# Reading an antibody interface on a DUF305 protein

The starting design is an antibody Fv that sits against a mostly helical face of its target, a DUF305 domain-containing protein from Alphaproteobacteria. Every structure here is predicted, and every outcome is computed from those models rather than measured.

Target sequence: MMDYGSMDHSQMDHGSMMESVDPAAAATPSTRAFKAANSTMHQNMAIPYSGDADKDFIAGMIPHHEGAVAMARVVLEHGKDPEIRKLAEDIIAAQDREISQMKTWQAKNAKP

Starting design: VH: EVQLVQSGAEVKKPGSSVKVSCKASGYTFTEHYMHWVRQAPGQGLEWIGEIYPEYDETKYNQKFKDRATLTVDKSTSTAYMELSSLRSEDTAVYYCARGRDAWKLGGLDVWGQGTLVTVSS VL: DIQMTQSPSSVSASVGDRVTITCKASQSVFSFLAWYQQKPGKSPKLLIYKVGTRESGVPSRFSDSGSGTDFTLTISSLQPEDFATYFCQQNFESPWTFGGGTKVEIK

A model of the two together, with the target as the first chain:
């Protein structure tokens, strides 16, 4: 295991929530919003694996996509660059369609 | 069981302030936004603002920005909404309501029972 | 601010009827739309969020659809406990805003 296996446990624990934040940047609402989005995504992606790759992919991918949508909303709330704001809108639209598709599959395949 | 229990009804005079409490239980208080919403008699629901307890980070509906103050006490898992310079049109039921997630994607999944604030001379 | 226009303001219906409530946003909220039920003297109760996701314990007769600006809540077969006021709410951008409500009454 390349990068993950070479890191000690204490670095992973300390880095997952508070790592690499410039103190001046940490004072901004957008940084806090991004951190909240990332923290929630981490929590929601911690799924109990079933051992079925199809089910586990869907169960993990839904919260991953929802996290991406949340981050795109942070850009729409705090971002100013029209190109990046357009990208954020496109991300929201595409990810919503994929979330809907994944939830539909999940409903059809609830039982083994 | 997730619960939000609010302080009792208040009768206030114009120009005064009110502070409504909302005690949370059954979940990790710092992991969810707390929102405040009011409902005037015969009218719809109006969002006042939100607070993220972990950082004391607030956002207000501009209509209330100069008069509303949202705070939390993490040690007692209690949220507070203070509204100053009260007027008769501030008469309403005030609700605290929990955001489903820190993403603000899932709506308001648990509501307090409401606190009637009556402003009259 | 994103305005939410809800219609009708009231509807009279009988048990077993199909009830449809509409909600229109003044600008796109994508799928970030929630529906609440409120009975007299009670707090609102979340029914559906993020268009298509029913809150736990909400009966399957409640469904919604839409994206962008036009949304619909449907109660497929009205039950006695469904007589209430219903609100839509956008949670895409602050301030969060609610529709004016639709009162579903016994005919």
């Amino acid at each position: 295991m390349m990068d993950y296996g070479s890191m000690d446990h204490s670095q992973m624990d300390h880095g997952s929530m508070m790592e690499s934040v410039d103190p001046a940047a940490a004072a901004t609402p957008s940084t806090r919003a991004f951190k909240a989005a990332n923290s929630t995504m981490h929590q929601n992606m911690a799924i109990p694996y079933s051992g079925d790759a199809d089910k586990d992919f869907i169960a993990g991918m839904i919260p991953h996509h929802e996290g991406a949508v949340a981050m795109a909303r942070v850009v729409l709330e705090h971002g100013k660059d029209p190109e990046i704001r357009k990208l954020a809108e496109d991300i929201i639209a595409a990810q919503d369609r994929e979330i809907s598709q994944m939830k539909t599959w999940q409903a059809k395949n609830a039982k083994p | 069981e997730v619960q939000l229990v609010q302080s009792g009804a208040e009768v206030k005079k114009p120009g005064s302030s009110v502070k409504v409490s909302c005690k949370a239980s059954g979940y990790t208080f710092t992991e969810h936004y707390m929102h405040w919403v009011r409902q005037a008699p015969g009218q719809g629901l109006e969002w006042i603002g939100e607070i993220y307890p972990e950082y004391d980070e607030t956002k207000y509906n501009q209509k209330f920005k100069d008069r509303a103050t949202l705070t939390v006490d993490k040690s007692t898992s209690t949220a507070y909404m203070e509204l100053s310079s009260l007027r008769s049109e501030d008469t309403a039921v005030y609700y605290c309501a929990r955001g489903r997630d820190a993403w603000k994607l899932g709506g308001l999944d648990v509501w307090g029972q409401g606190t009637l604030v009556t402003v009259s001379s | 601010d994103i305005q939410m226009t809800q219609s009708p303001s009231s509807v009279s219906a009988s048990v077993g009827d199909r009830v449809t409530i509409t909600c229109k946003a003044s600008q796109s909220v994508f799928s970030f739309l929630a529906w609440y039920q409120q009975k007299p003297g009670k707090s609102p109760k979340l029914l559906i969020y993020k268009v298509g996701t029913r809150e736990s314990g909400v009966p399957s007769r409640f469904s919604d659809s839409g994206s962008g600006t036009d949304f619909t809540l449907t109660i497929s077969s009205l039950q006695p406990e469904d007589f209430a006021t219903y609100f839509c709410q956008q949670n895409f951008e602050s301030p969060w805003t609610f529709g004016g409500g639709t009162k579903v009454e016994i005919k």

Binder residues carry H: for the heavy chain or L: for the light chain, and target residues have no prefix. Numbering runs sequentially along each chain.

At the start, H:Trp103 of CDR-H3 lies between the target segments bearing Ala37 and Ala70. In CDR-H2, H:Glu57 rests against Arg32 and H:Lys59 forms a salt bridge with Glu77. The light chain sets three phenylalanines around Ile92, while backbone groups from both chains hydrogen-bond to Arg73. Each variant is built on, and compared with, the best design so far, called the working design.

## The first loop of each chain

H:Glu31→Lys reverses the charge of a CDR-H1 residue that only grazes Gln43. The swap is computed to be neutral and is not kept. Lysine finds no lasting partner, so the position is probably too peripheral for its charge to matter.

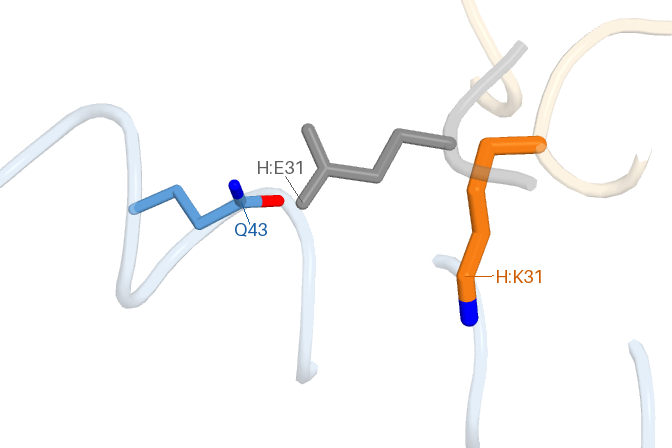
H:Glu31→Lys beside Gln43, with the old side chain gray, the new one orange and target residues blue. The close-ups each come from a single predicted structure, whose polar contacts are dashed; a bond that most other predictions lack is treated as absent in the text.

L:Phe32→Glu replaces a CDR-L1 ring that lies against Val69, Arg73 and Ile92. This is expected to hurt, and phenylalanine stays. The variant cannot be placed reliably on the target, so its contacts are unknown, though burying a carboxylate beside valine and isoleucine would plausibly be costly.

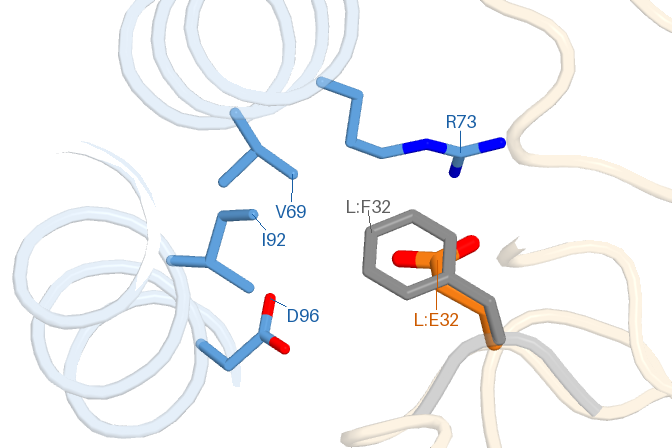
L:Phe32→Glu with Val69, Arg73, Ile92 and Asp96.

## CDR-H3 and the alanine surface

H:Trp103→Thr shrinks a residue that hydrogen-bonds to the Ala37 backbone and touches Thr40, Met41, Asn44, Pro63, Glu66, Gly67 and Ala70. The swap is computed to be strongly favorable and enters the working design.

Threonine sits against Ala36 and Ala37, and its backbone bonds to Arg73, while that of H:Lys104 lets go. Contacts with Glu66 and Lys103 disappear, but H:Tyr33 and H:Tyr52 now reach Arg32, and H:Tyr55 reaches Ala27. The bulky indole may have held the other heavy-chain loops away from the target. A residue with many contacts can still be a poor fit for the whole interface.

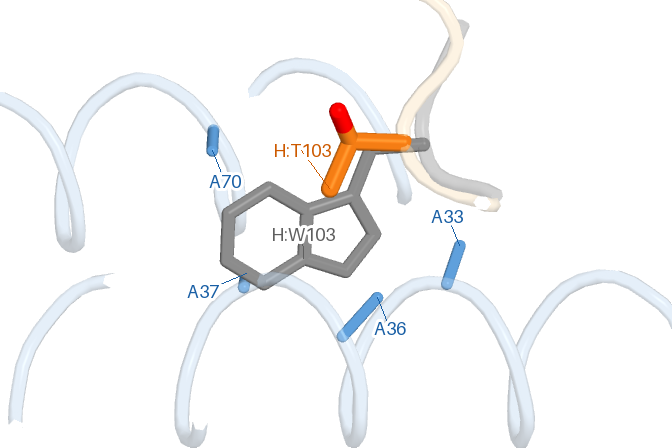
H:Trp103→Thr near Ala33, Ala36, Ala37 and Ala70, with the old binder laid onto the new pose.

Next door, H:Ala102→Pro alters a residue that leans on Arg32. Little change is expected, and alanine is retained. Proline adds contact with Ala33 and Ala36, apparently too little to matter here.

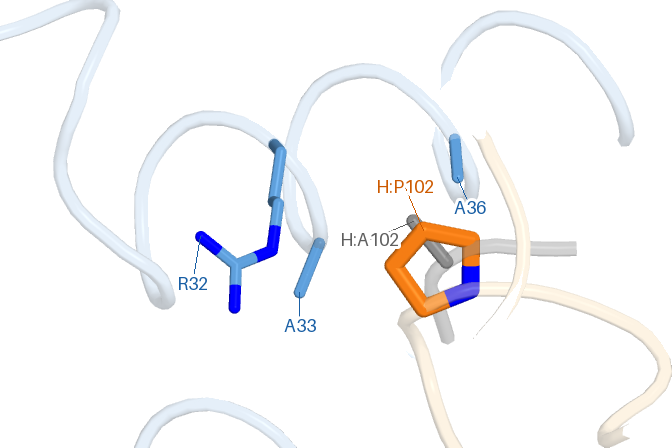
H:Ala102→Pro with Arg32, Ala33 and Ala36.

## CDR-L3 and the helix around Leu76

One variant pairs H:Lys59→Thr, at the salt bridge to Glu77, with L:Phe92→Gln, at a CDR-L3 ring resting on Leu76. The pair is computed to be unfavorable and is dropped. Threonine makes no stable contact, glutamine bonds to Arg73 through its backbone, and the heavy-chain tyrosines release Arg32 and Ala27. Losing either the charge pair or the ring could be responsible.

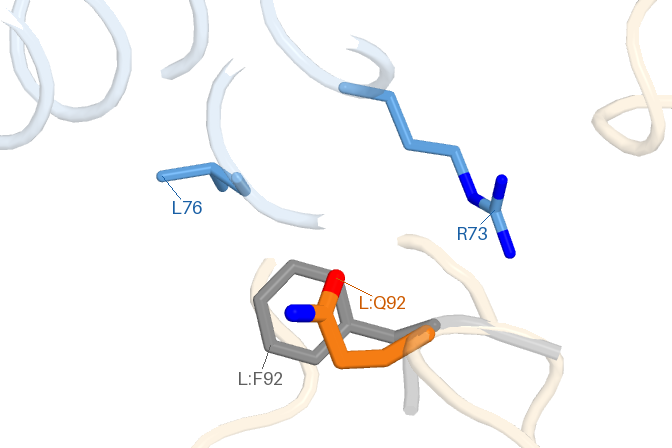
L:Phe92→Gln beside Arg73 and Leu76.

H:Thr103→Ser removes a methyl group beside Ala36 and Ala37, while L:Phe92→Asn takes the ring off Leu76. Together they are expected to hurt, so neither is kept. Serine only skims Ala33 and Ala36, and asparagine makes a backbone bond to Arg73. Both give up nonpolar contact, a likely cost that cannot be divided between them.

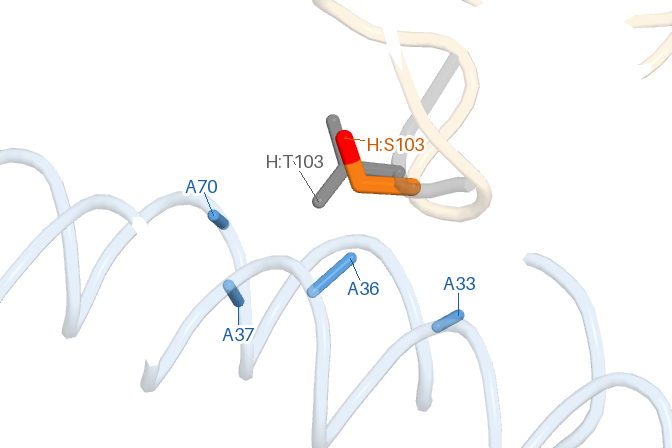
H:Thr103→Ser among Ala33, Ala36, Ala37 and Ala70.

L:Phe92→Trp, on its own, enlarges the ring on Leu76. The result is computed to be unfavorable, and the working design stands. Tryptophan spreads onto Glu89 and Ile92 as well, but Arg32 loses its bonds to H:Tyr33 and H:Glu57. Extra bulk on one side may tilt the binder away on the other.

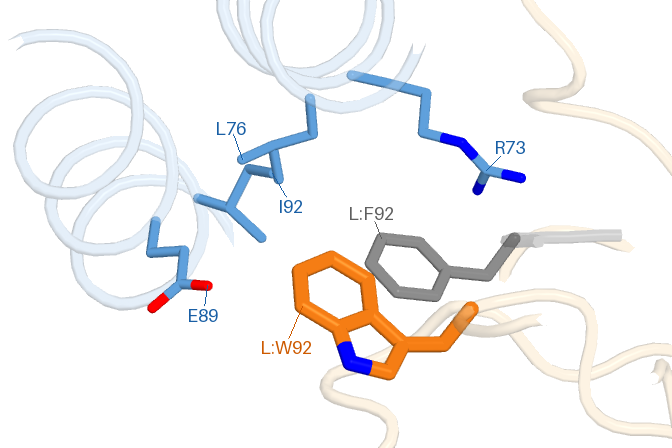
L:Phe92→Trp with Arg73, Leu76, Glu89 and Ile92.

## CDR-H2 and the region around Arg32

H:Tyr52→Asp puts an acid where a ring lies against Arg32. This swap is expected to help and is carried forward. Aspartate forms a salt bridge with Arg32, replacing the one from H:Glu57. The H:Thr30 backbone also bonds to that arginine and H:Tyr55 extends over Thr28 and Pro29, although H:Thr103 loses its bond to Arg73. A short acid here probably holds Arg32 while letting the loop settle closer.

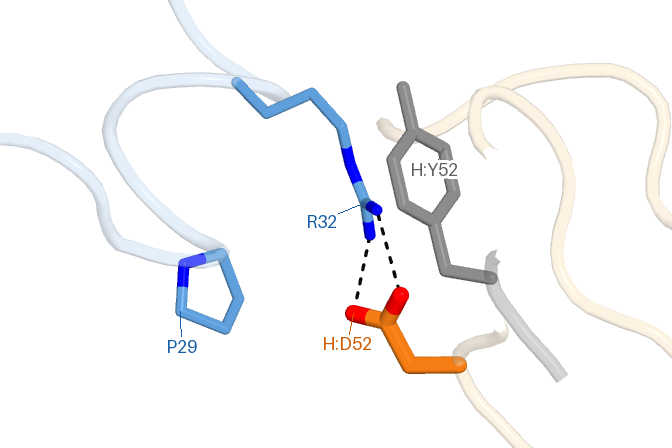
H:Tyr52→Asp beside Pro29 and Arg32.

H:Tyr55→Asp makes the same exchange at a ring covering Ala27, Thr28, Pro29 and Arg32. It is computed to be unfavorable, and tyrosine remains. Aspartate scarcely reaches Pro29, and the H:Thr30 bond is lost. This uncharged stretch, where a loop enters a helix, seems to need a broad surface to lie against.

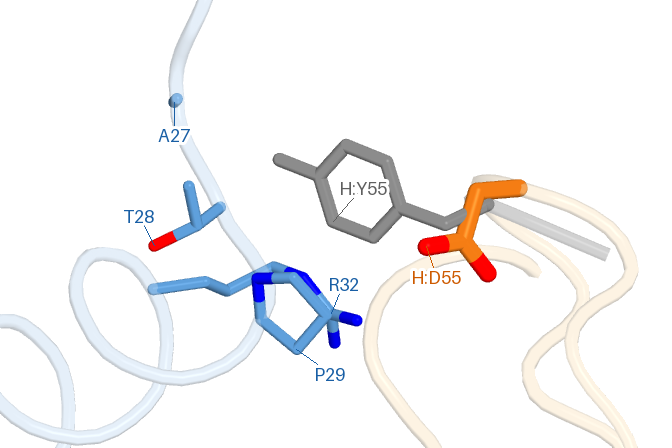
H:Tyr55→Asp with Ala27, Thr28, Pro29 and Arg32.

## The light chain around Ile92

L:Phe30→Glu changes a ring lying on Glu89, Ile92 and Ala93. It comes with L:Phe92→Gln, where phenylalanine touches Leu76 and now bonds to Arg73 through its backbone. The combination is expected to hurt and is set aside. Glutamate keeps only Ile92, and glutamine hardly meets Arg73. Lost packing is a likely cause, perhaps with repulsion from Glu89.

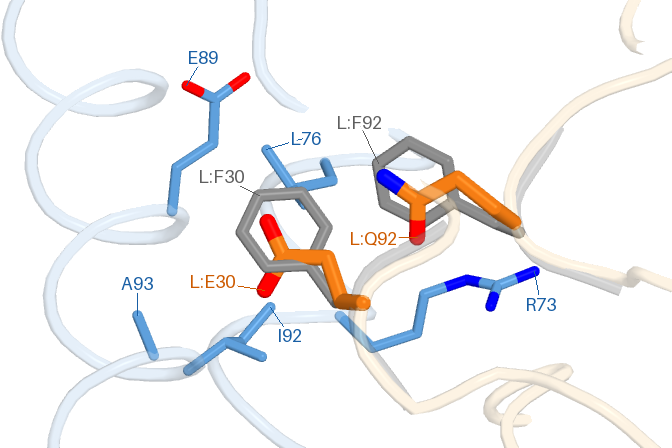
L:Phe30→Glu and L:Phe92→Gln with Arg73, Leu76, Glu89, Ile92 and Ala93.

L:Phe32→Gln and L:Phe92→Leu replace, respectively, the ring on Arg73 and Ile92 and the ring on Leu76. This variant is computed to be unfavorable, so both rings stay. Glutamine merely brushes Val69 and Arg73, leucine keeps the backbone bond without reaching Leu76, and L:Lys50 loses its salt bridge to Asp96. The result fits a preference for a nonpolar residue at L:32, without isolating it.

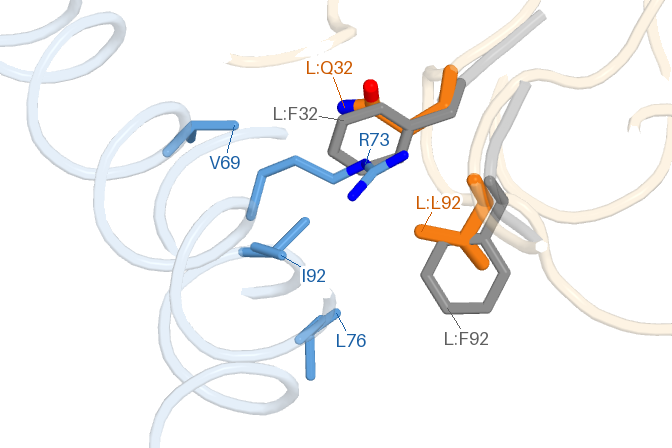
L:Phe32→Gln and L:Phe92→Leu with Val69, Arg73, Leu76 and Ile92.

## CDR-H3 along Ala70 and Glu77

H:Lys104→Ala removes a side chain that lies along Glu77 and pairs with its charge, while H:Leu105→Pro changes the residue on Ala70. These swaps are expected to hurt badly and are discarded. No dependable model of the complex emerges. The missing charge could be to blame, as could proline's constraint on the loop backbone.

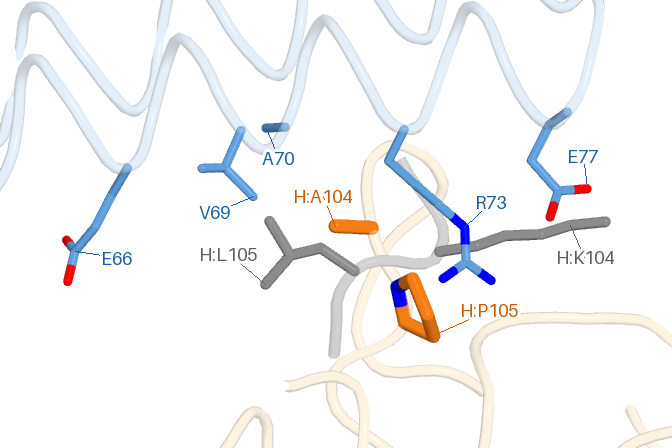
H:Lys104→Ala and H:Leu105→Pro with Glu66, Val69, Ala70, Arg73 and Glu77.

H:Ala102→Ile adds bulk against Arg32 and Ala33, and H:Lys104→Asn removes the same charge facing Glu77. Computed to be strongly unfavorable, the pair is not adopted. Isoleucine keeps alanine's partners, but asparagine trades Glu77 for a backbone bond to Arg73, and H:Thr103 leaves Val74. Both variants lacking H:Lys104 fare very poorly, which suggests its salt bridge matters, though neither changes it alone.

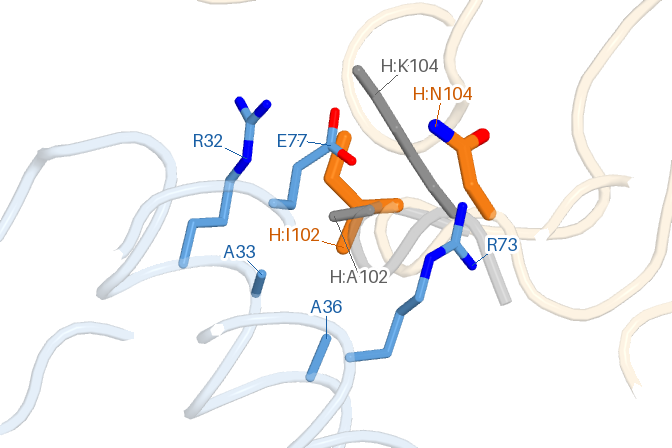
H:Ala102→Ile and H:Lys104→Asn with Arg32, Ala33, Ala36, Arg73 and Glu77.

## The flanks at Arg32 and Glu89

H:Tyr33→Asp replaces a CDR-H1 ring that now only skirts Pro29, Arg32 and His78. The swap is expected to hurt, and tyrosine is kept. Aspartate gains a salt bridge to Arg32, but H:Tyr55 and H:Ala102 lose their packing on that residue. With H:Asp52 already present, another acid may pull the arginine out of a better arrangement.

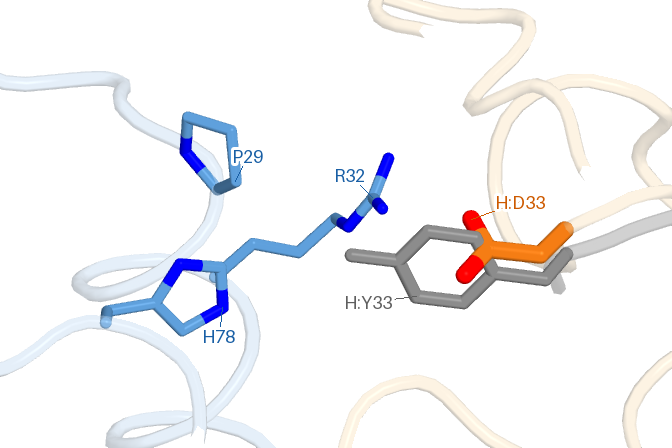
H:Tyr33→Asp near Pro29, Arg32 and His78.

L:Phe30→Tyr adds a hydroxyl to the ring on Glu89, Ile92 and Ala93. The computed effect is negligible, leaving the working design unchanged. Tyrosine loses Glu89 but still covers Ile92 and Ala93, so either ring appears to serve.

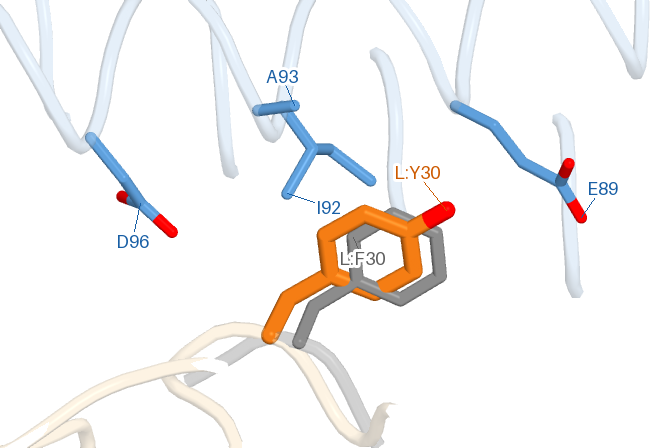
L:Phe30→Tyr with Glu89, Ile92, Ala93 and Asp96.

H:Ala102→Pro, beside Arg32 and Ala33, is combined with L:Phe92→Arg, at the residue touching Leu76 and bonded to Arg73. The pair is computed to be favorable, and both swaps join the working design. Proline adds Ala36, while arginine keeps the backbone bond and forms a salt bridge with Glu89. H:Leu105 gains Arg73, whereas the H:Thr30 bond and the L:Lys50 salt bridge are lost. Proline alone was neutral, which points toward the new charge pair, but that comparison used an earlier working design and the swaps may cooperate.

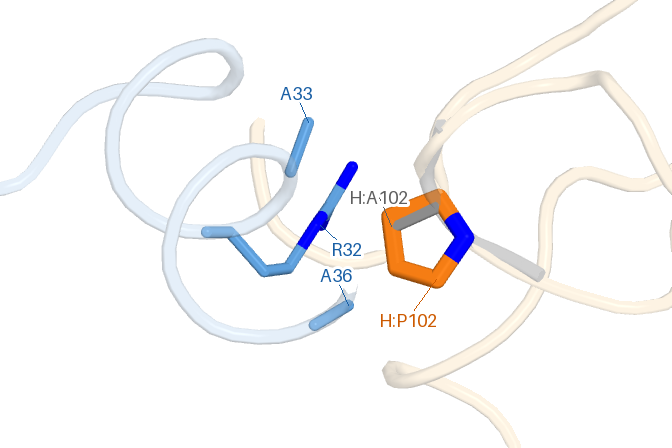
H:Ala102→Pro against Arg32, Ala33 and Ala36.

## The whole interface

The best design of the series carries H:Tyr52→Asp, H:Ala102→Pro, H:Trp103→Thr and L:Phe92→Arg. Together they are computed to be strongly favorable relative to the start, with moderate confidence in the modelled interface.

Final design: VH: EVQLVQSGAEVKKPGSSVKVSCKASGYTFTEHYMHWVRQAPGQGLEWIGEIDPEYDETKYNQKFKDRATLTVDKSTSTAYMELSSLRSEDTAVYYCARGRDPTKLGGLDVWGQGTLVTVSS VL: DIQMTQSPSSVSASVGDRVTITCKASQSVFSFLAWYQQKPGKSPKLLIYKVGTRESGVPSRFSDSGSGTDFTLTISSLQPEDFATYFCQQNRESPWTFGGGTKVEIK

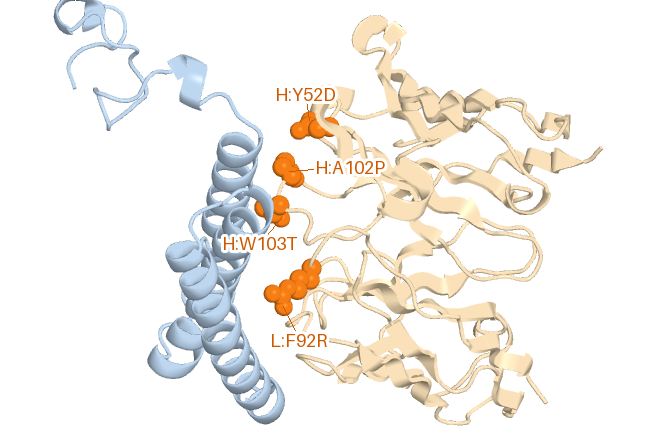
The final complex, with the target pale blue, the binder pale orange and side chains that differ from the start as orange spheres.

The predictions favor a compact center flanked by complementary charges. The target's alanine surface suits threonine at H:103 far better than tryptophan, with alanine or proline at H:102. Arg32 pairs with acids at H:52 and H:54, Glu77 with lysines at H:59 and H:104, and Glu89 with arginine at L:92. Aromatic rings are favored at H:55, over Ala27 to Pro29, and at L:30 and L:32, around Ile92. Arg73 is held by the CDR-L3 backbone and by packing from L:Phe32 and H:Leu105.

The same predictions argue against tryptophan at H:103 or L:92, against trading the rings at H:55, L:30 or L:32 for smaller polar groups, and against disturbing H:Lys104 and its neighbors. They also discourage an extra acid at H:33, where a new salt bridge comes at the expense of existing packing.